# Mutating an antibody Fv against Blautia citrate lyase acyl carrier protein

The starting design is an antibody Fv whose heavy chain sits mainly on the strands of its target, citrate lyase acyl carrier protein from Blautia, while the light chain covers neighbouring loops. All structures and binding effects here are computed, with none measured.

Target: MKIIRNAVAGTLESSDLFIQVEPDEKELHLEIDSVVANQYMNAIRAAVMKTLDEFHVTTGKIFIKDKGALDCVICARMETALKRGGVEES

Starting design: VH: EVQLQQSGPGLVKPSQTLSLTCAISGDSVSGSVLYLNWIRQSPSRGLEWLGRTLINIGPFNDYAVSVKSRITINPDTSKNQFSLQLNSVTPEDTAVYYCARFTLEELEDGELTMNWVWGQGTMVTVSS VL: QAVVTQPASVSGSPGQSITISCTGTSSAIGDYNSISWYQQHPGKAPKLIIYEVSKRPSGISYRFSGSKSGNTASLTISGLQAEDEANYYCSSYASGYSFGGGTKVTVL

The two are predicted to dock like this:
Amino acid sequence: MKIIRNAVAGTLESSDLFIQVEPDEKELHLEIDSVVANQYMNAIRAAVMKTLDEFHVTTGKIFIKDKGALDCVICARMETALKRGGVEES
Amino acid sequence: EVQLQQSGPGLVKPSQTLSLTCAISGDSVSGSVLYLNWIRQSPSRGLEWLGRTLINIGPFNDYAVSVKSRITINPDTSKNQFSLQLNSVTPEDTAVYYCARFTLEELEDGELTMNWVWGQGTMVTVSS
Amino acid sequence: QAVVTQPASVSGSPGQSITISCTGTSSAIGDYNSISWYQQHPGKAPKLIIYEVSKRPSGISYRFSGSKSGNTASLTISGLQAEDEANYYCSSYASGYSFGGGTKVTVL
């Protein structure tokens, strides 16, 4: 999957996250800002990276504001954002 | 309606720092993505994007490779402003400088709407 | 380095349709939909008229339409009017913004 347009998913509500994806031709750039970063940043990043790996996303810019989402919510919102902003490569 | 007003000196000497400020009025942004950009225009180089700062998701700066070593973009959310600093200027930096606000909002059906609002422009001449 | 290329000028008579091309590589145009068009009258800031290849912002006339085929994006102005005489710029975004050199539209 390649990110070809801007897309968003999720909300800024408690226990949710807001995700924006946009194109990048050269690299995968991931920025995460989380209210629980001190305790859970590694787990948040791992859930995000798991979804990126599942869809074979190797380039793009991804910006995340997390309000304490569970891993299952992180994965679901990531999938939605990638499907909205990306296209399958053949 | 969102409006951008630019301020700053129109003449800067070589090797000095070019500093411009952009004031934003007329809108509050909730649940949208907000980028604050600087773009310049000259007859020889055309339109050239210099960089941006991302506000609502957390501070993140993204600078064009051509100026990355000399540029700083600073948001000042308390004044609803953002600034450009370009260090070590040369006559090649002579241009009209624009601030520009990019917004991305999700519609009810997941469709995105995008807007750009530009400041009035500031002619900056770099000369002795 | 310029990533996208536009013709220097295009002209048409009132009421005609004209098309402005914006040609790049697959990494500039072909692979991505982050393509925008701007109108700039003399002494004014650029104004967004098309985004995401073909979408119009609120308040933009439906006489302006955009499309993409292969590595070429196109802006079409139908029903050409004197007020359409301006410079038109395409842009692409894939690691930063790249602007075309601009196209002067002349209404004959």

Numbering is sequential along each chain. Heavy Y35, heavy R52 and light Y93 converge on target E22, and heavy L54, I57 and F60 surround target F63. Light CDR1 reaches target K2, I4 and E25, while light CDR3 follows target E22 to E25. Each trial mutates the best design so far, called the template.

## Trial 1: heavy R to M at position 52

R to M at heavy position 52 is a large predicted regression from the template. In CDR2, heavy R52 forms a salt bridge with target E22, despite lying near target K61. Methionine cannot supply that charge, which may explain the drop, but the variant has no reliable pose to inspect.

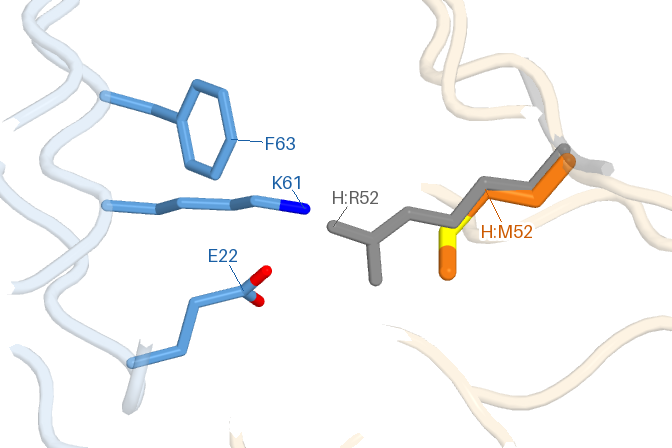
Heavy R (gray) to M (orange) at position 52, overlaid on the template's pose, with target E22, K61 and F63 in blue. Dashes in these pictures mark polar contacts in a single prediction; some don't hold up in repeat predictions, and the text doesn't count them.

## Trial 2: heavy R to L at position 52

The computed result for R to L at heavy position 52 is much weaker binding. Again the variant cannot be placed with confidence. With both neutral replacements failing, the attraction to target E22 seems to outweigh any repulsion from target K61. Arginine stays.

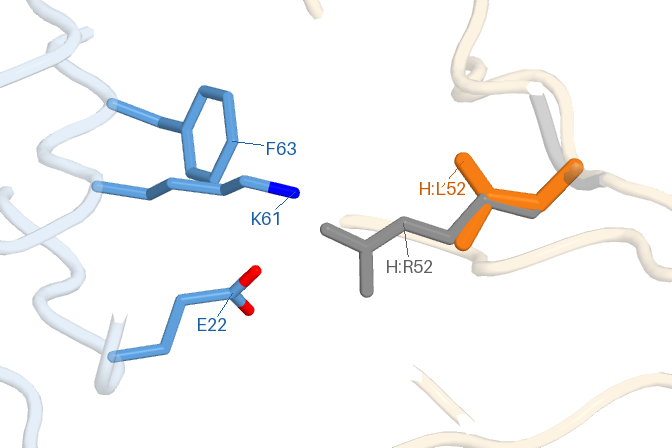
Heavy R to L at position 52, overlaid on the template's pose, with target E22, K61 and F63.

## Trial 3: heavy L to F at position 104

Following L to F at heavy position 104, the complex is predicted to be about as stable. This CDR3 leucine rests on target N6, and the larger ring also reaches V8 and Q20. However, heavy Y35 and light Y93 lose their hydrogen bonds to target E22, and heavy V33 leaves target Q20. Gains and losses plausibly cancel, and leucine remains.

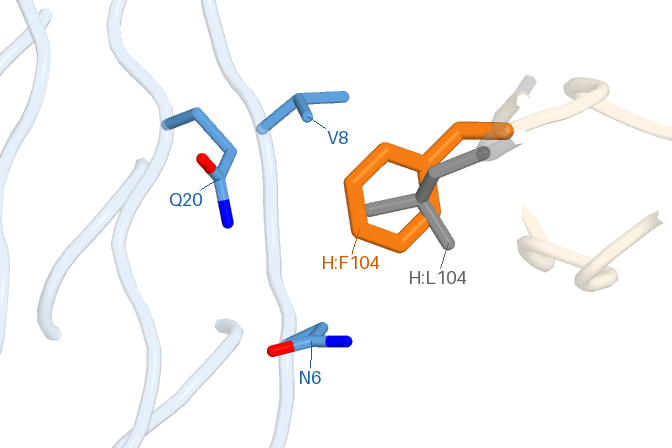
Heavy L to F at position 104, with target N6, V8 and Q20.

## Trial 4: heavy L to I at position 54

Given L to I at heavy position 54, the Fv is expected to bind much as before. Either isomer gives CDR2 a hydrophobic contact with target F63. Heavy Y35 loses its hydrogen bonds to target Q20 and E22, with no evident net cost. The template is unchanged.

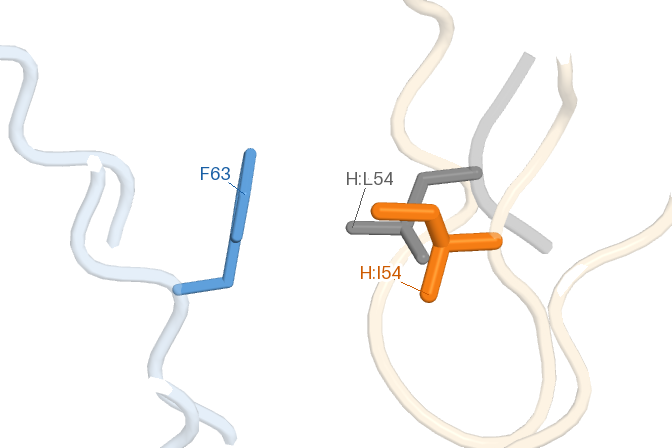
Heavy L to I at position 54, with target F63.

## Trial 5: light Y to K at position 32

With Y to K at light position 32, predicted binding falls below the template's. The CDR1 tyrosine lies against target K2, I4, P23 and E25. Lysine keeps only the P23 packing and puts a positive charge near target K2, so repulsion may contribute. Tyrosine stays.

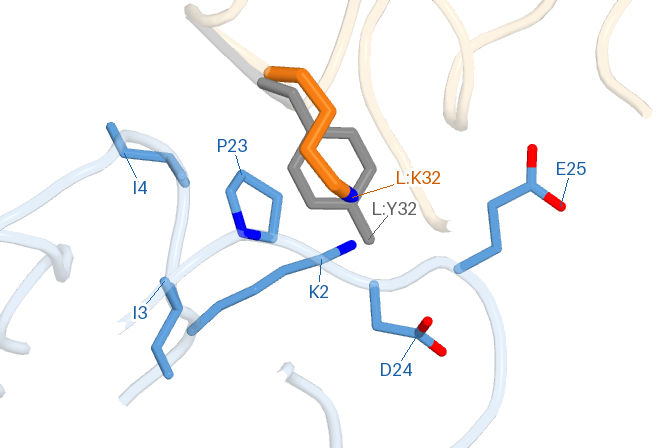
Light Y to K at position 32, with target K2, I4, P23 and E25.

## Trial 6: heavy L to W at position 112

L to W at heavy position 112 brings no clear change in predicted binding. This CDR3 side chain shifts its contact from target A7 to V8. The bulky indole apparently just trades one small hydrophobic patch for another, and it is not adopted.

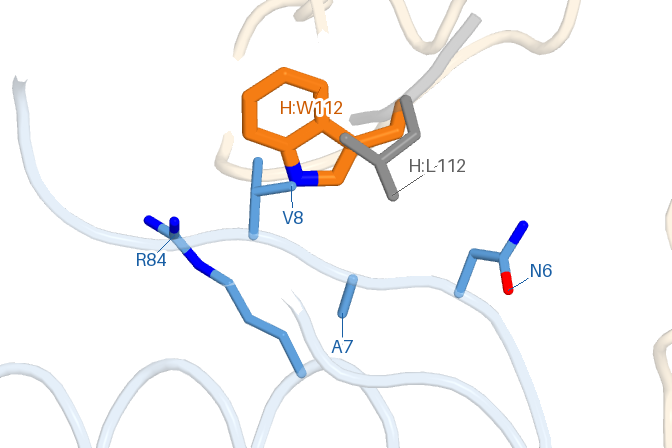
Heavy L to W at position 112, with target N6, A7, V8 and R84.

## Trial 7: light Y to R at position 32

Computed binding for Y to R at light position 32 is far weaker. Where tyrosine packs against the target loops, arginine only grazes I4, P23, D24 and E25. It forms no salt bridge with the acids there, so its charge probably earns little in return. The mutation is dropped.

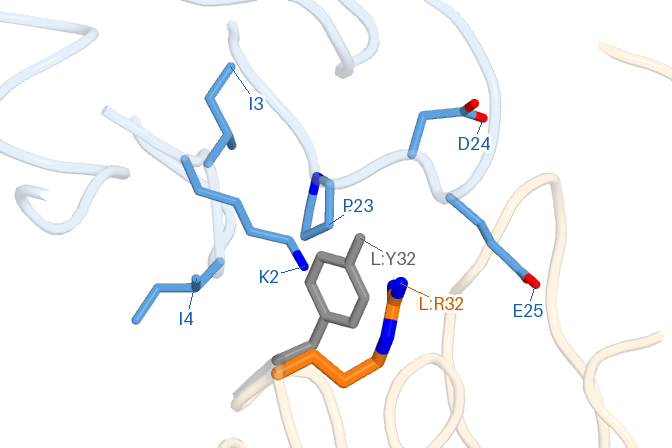
Light Y to R at position 32, with target K2, I4, P23, D24 and E25.

## Trial 8: light S to G at position 27

After S to G at light position 27, the modelled complex is about equally stable. The CDR1 serine touches target E25 and hydrogen-bonds to it, whereas glycine makes no lasting contact. That bond looks dispensable, perhaps because water serves as well. The template keeps serine.

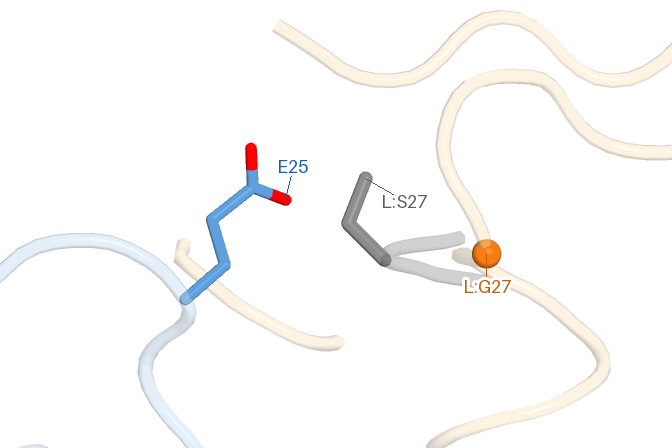
Light S to G at position 27, with target E25.

## Trial 9: heavy F to Y at position 60

If the Fv takes F to Y at heavy position 60, it is predicted to bind better. The CDR2 ring still lies on target E31 and F63 and now reaches H29 too. Tyrosine likely suits this partly polar strand surface because it preserves aromatic packing while adding a hydroxyl. This variant becomes the template.

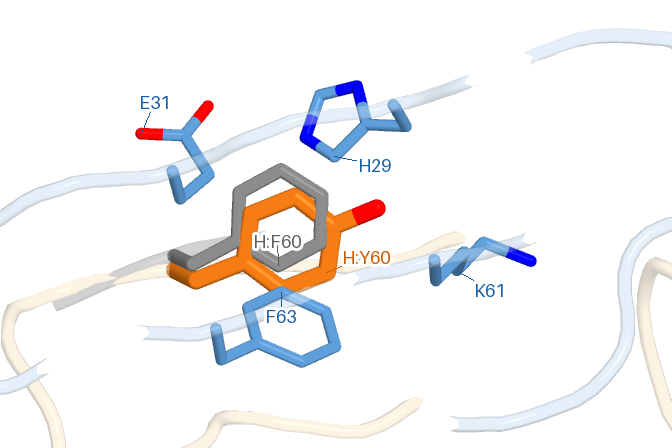
Heavy F to Y at position 60, with target H29, E31, K61 and F63.

## Trial 10: heavy L to I at position 34

With L to I at heavy position 34, the design is predicted to rank alongside the template. Neither side chain holds a steady target contact from this CDR1 position, so moving the branch point presumably matters little. Leucine stays.

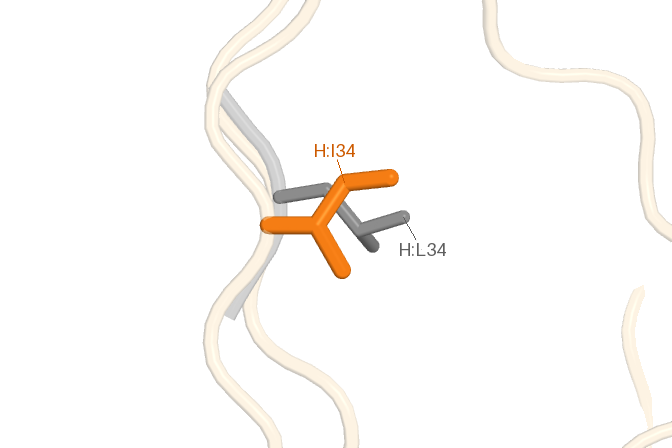
Heavy L to I at position 34, with no target residue near enough to draw.

## Trial 11: light Y to Q at position 32

Y to Q at light position 32 leaves predicted binding roughly unchanged. Of tyrosine's contacts, glutamine retains only target P23. Elsewhere, heavy L34 settles onto target V8, F18 and Q20, while heavy V33 leaves F18 and Q20 and heavy I57 leaves F18. That rearrangement might compensate, though the contacts do not settle it. Tyrosine is retained.

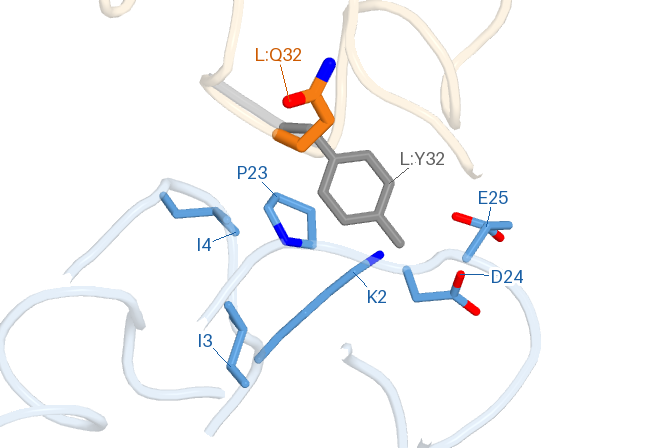
Light Y to Q at position 32, with target K2, I4, P23 and E25.

## Trial 12: light D to W at position 31

The computation for D to W at light position 31 gives weaker binding. The CDR1 aspartate forms a salt bridge with target K2, while tryptophan merely leans on that lysine. Extra surface appears to be a poor substitute for the complementary charge, so aspartate stays.

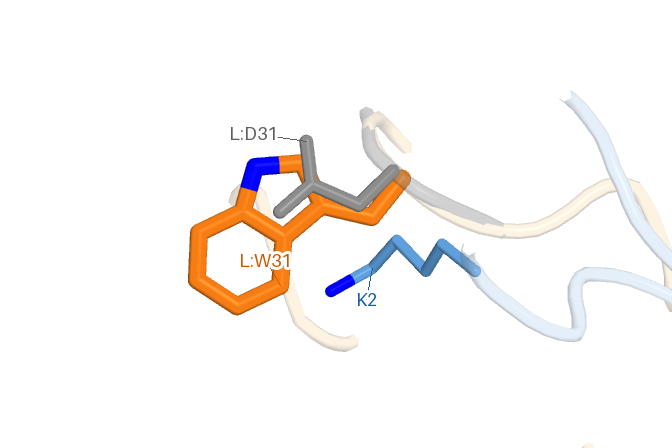
Light D to W at position 31, with target K2.

## Trial 13: heavy L to D at position 54

Following L to D at heavy position 54, the predicted complex is less stable. Aspartate gives up target F63 and only brushes Q20. Heavy V33 also loses target F18, and heavy I57 loses target I64. Since isoleucine is tolerated, the position seems to need a nonpolar partner for the phenyl ring. Leucine remains.

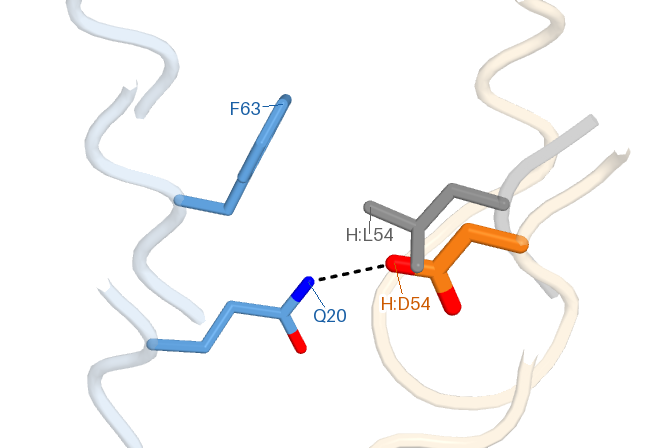
Heavy L to D at position 54, with target Q20 and F63.

## Trial 14: light Y to N at position 32

Given Y to N at light position 32, the Fv is expected to bind far worse. Like glutamine, asparagine keeps only target P23. Here, though, light A94 loses its backbone hydrogen bonds to target D24 and E25, and light S95 its bond to target K61. Light S34 gains a backbone bond to target I4, but the loosened CDR3 may be what separates the two amides. The template stands.

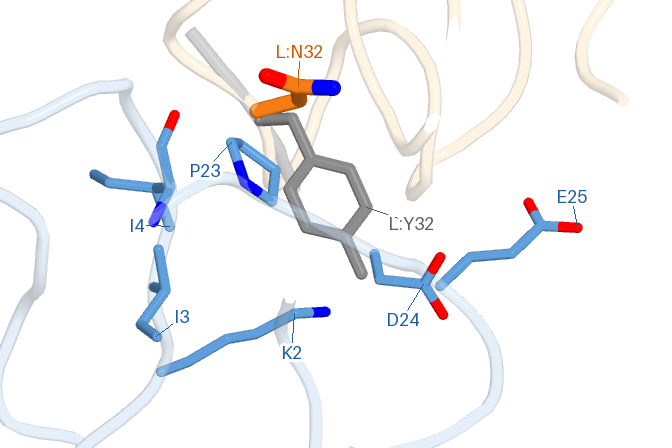
Light Y to N at position 32, with target K2, I4, P23, D24 and E25.

## Trial 15: light S to G at position 95

With S to G at light position 95, predicted binding rises above the template's. The CDR3 serine hydrogen-bonds to target D24 and the E25 backbone. Glycine drops those bonds, keeps its backbone bond to target K61 and adds one to the target P23 backbone.

Light A94 now packs against target P23 and D24, and heavy S32 against target F18, although the bonds from light A94 to target D24 and light Y93 to target K61 disappear. Glycine's small size and flexibility probably let the loops fit closer. This variant becomes the template.

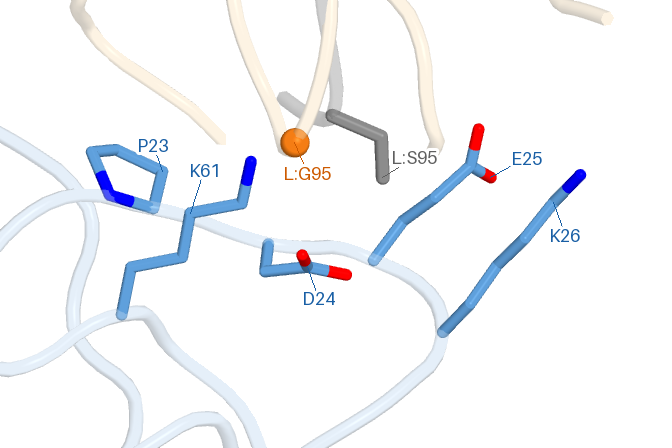
Light S to G at position 95, with target P23, D24, E25 and K61.

## Trial 16: heavy E to M at position 106

E to M at heavy position 106 is a predicted tie with the template. Both side chains reach from CDR3 to target V8, but methionine lacks the salt bridge to R84 on a target helix. That bridge apparently adds little overall. Glutamate stays.

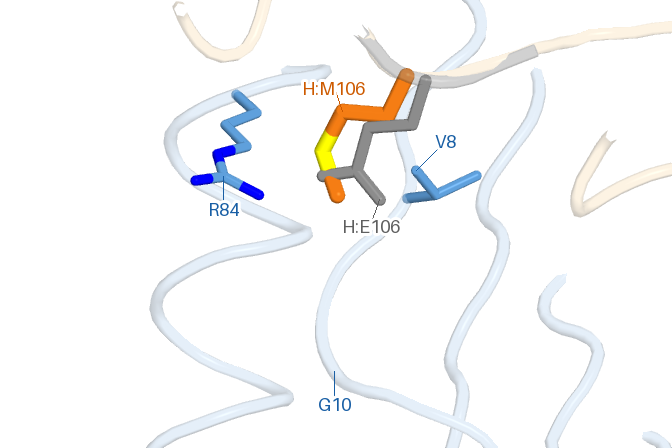
Heavy E to M at position 106, with target V8, G10 and R84.

## Trial 17: light G to D at position 95

Computed binding for G to D at light position 95 is weaker. Aspartate gains a salt bridge to target K26 but sits near the acidic D24 and E25. Glycine's backbone bonds to target P23 and K61 vanish, as does light A94's packing on target P23 and D24. Repulsion and a poorer loop fit likely outweigh the bridge, and glycine is kept.

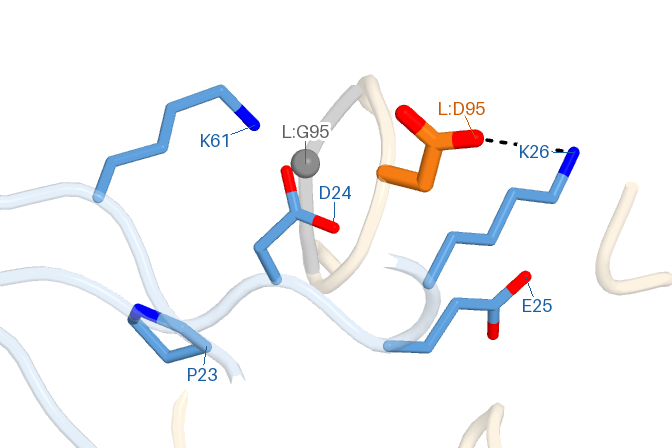
Light G to D at position 95, with target P23, D24, E25, K26 and K61.

## What this target wants from a binder

The best design combines F to Y at heavy position 60 with S to G at light position 95. It is predicted to bind far better than the start, and its confidently modelled interface includes a hydrogen bond from heavy Y60 to target H29.

Final design: VH: EVQLQQSGPGLVKPSQTLSLTCAISGDSVSGSVLYLNWIRQSPSRGLEWLGRTLINIGPYNDYAVSVKSRITINPDTSKNQFSLQLNSVTPEDTAVYYCARFTLEELEDGELTMNWVWGQGTMVTVSS VL: QAVVTQPASVSGSPGQSITISCTGTSSAIGDYNSISWYQQHPGKAPKLIIYEVSKRPSGISYRFSGSKSGNTASLTISGLQAEDEANYYCSSYAGGYSFGGGTKVTVL

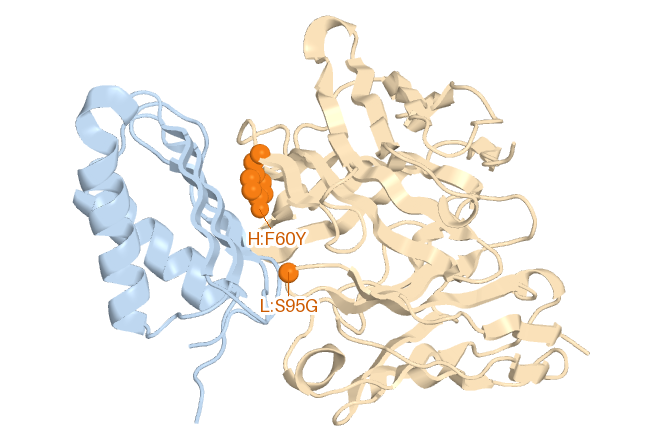
The final complex, with the target pale blue, the binder pale orange and the mutated positions as orange spheres.

On the heavy chain, the predictions favor arginine at 52 opposite target E22, an aliphatic side chain at 54 against target F63, and tyrosine at 60 across target H29, E31 and F63. On the light chain, they favor aspartate at 31 for target K2 and glycine at 95 for backbone contact with target P23. Light position 32 suits tyrosine, with glutamine the only tolerated replacement tried.

They disfavor hydrophobic replacements at heavy 52 or light 31, aspartate at heavy 54 or light 95, and lysine, arginine or asparagine at light 32. Aromatic bulk at heavy 104 or 112 brings no predicted gain, and the polar contacts of light S27 and heavy E106 appear optional.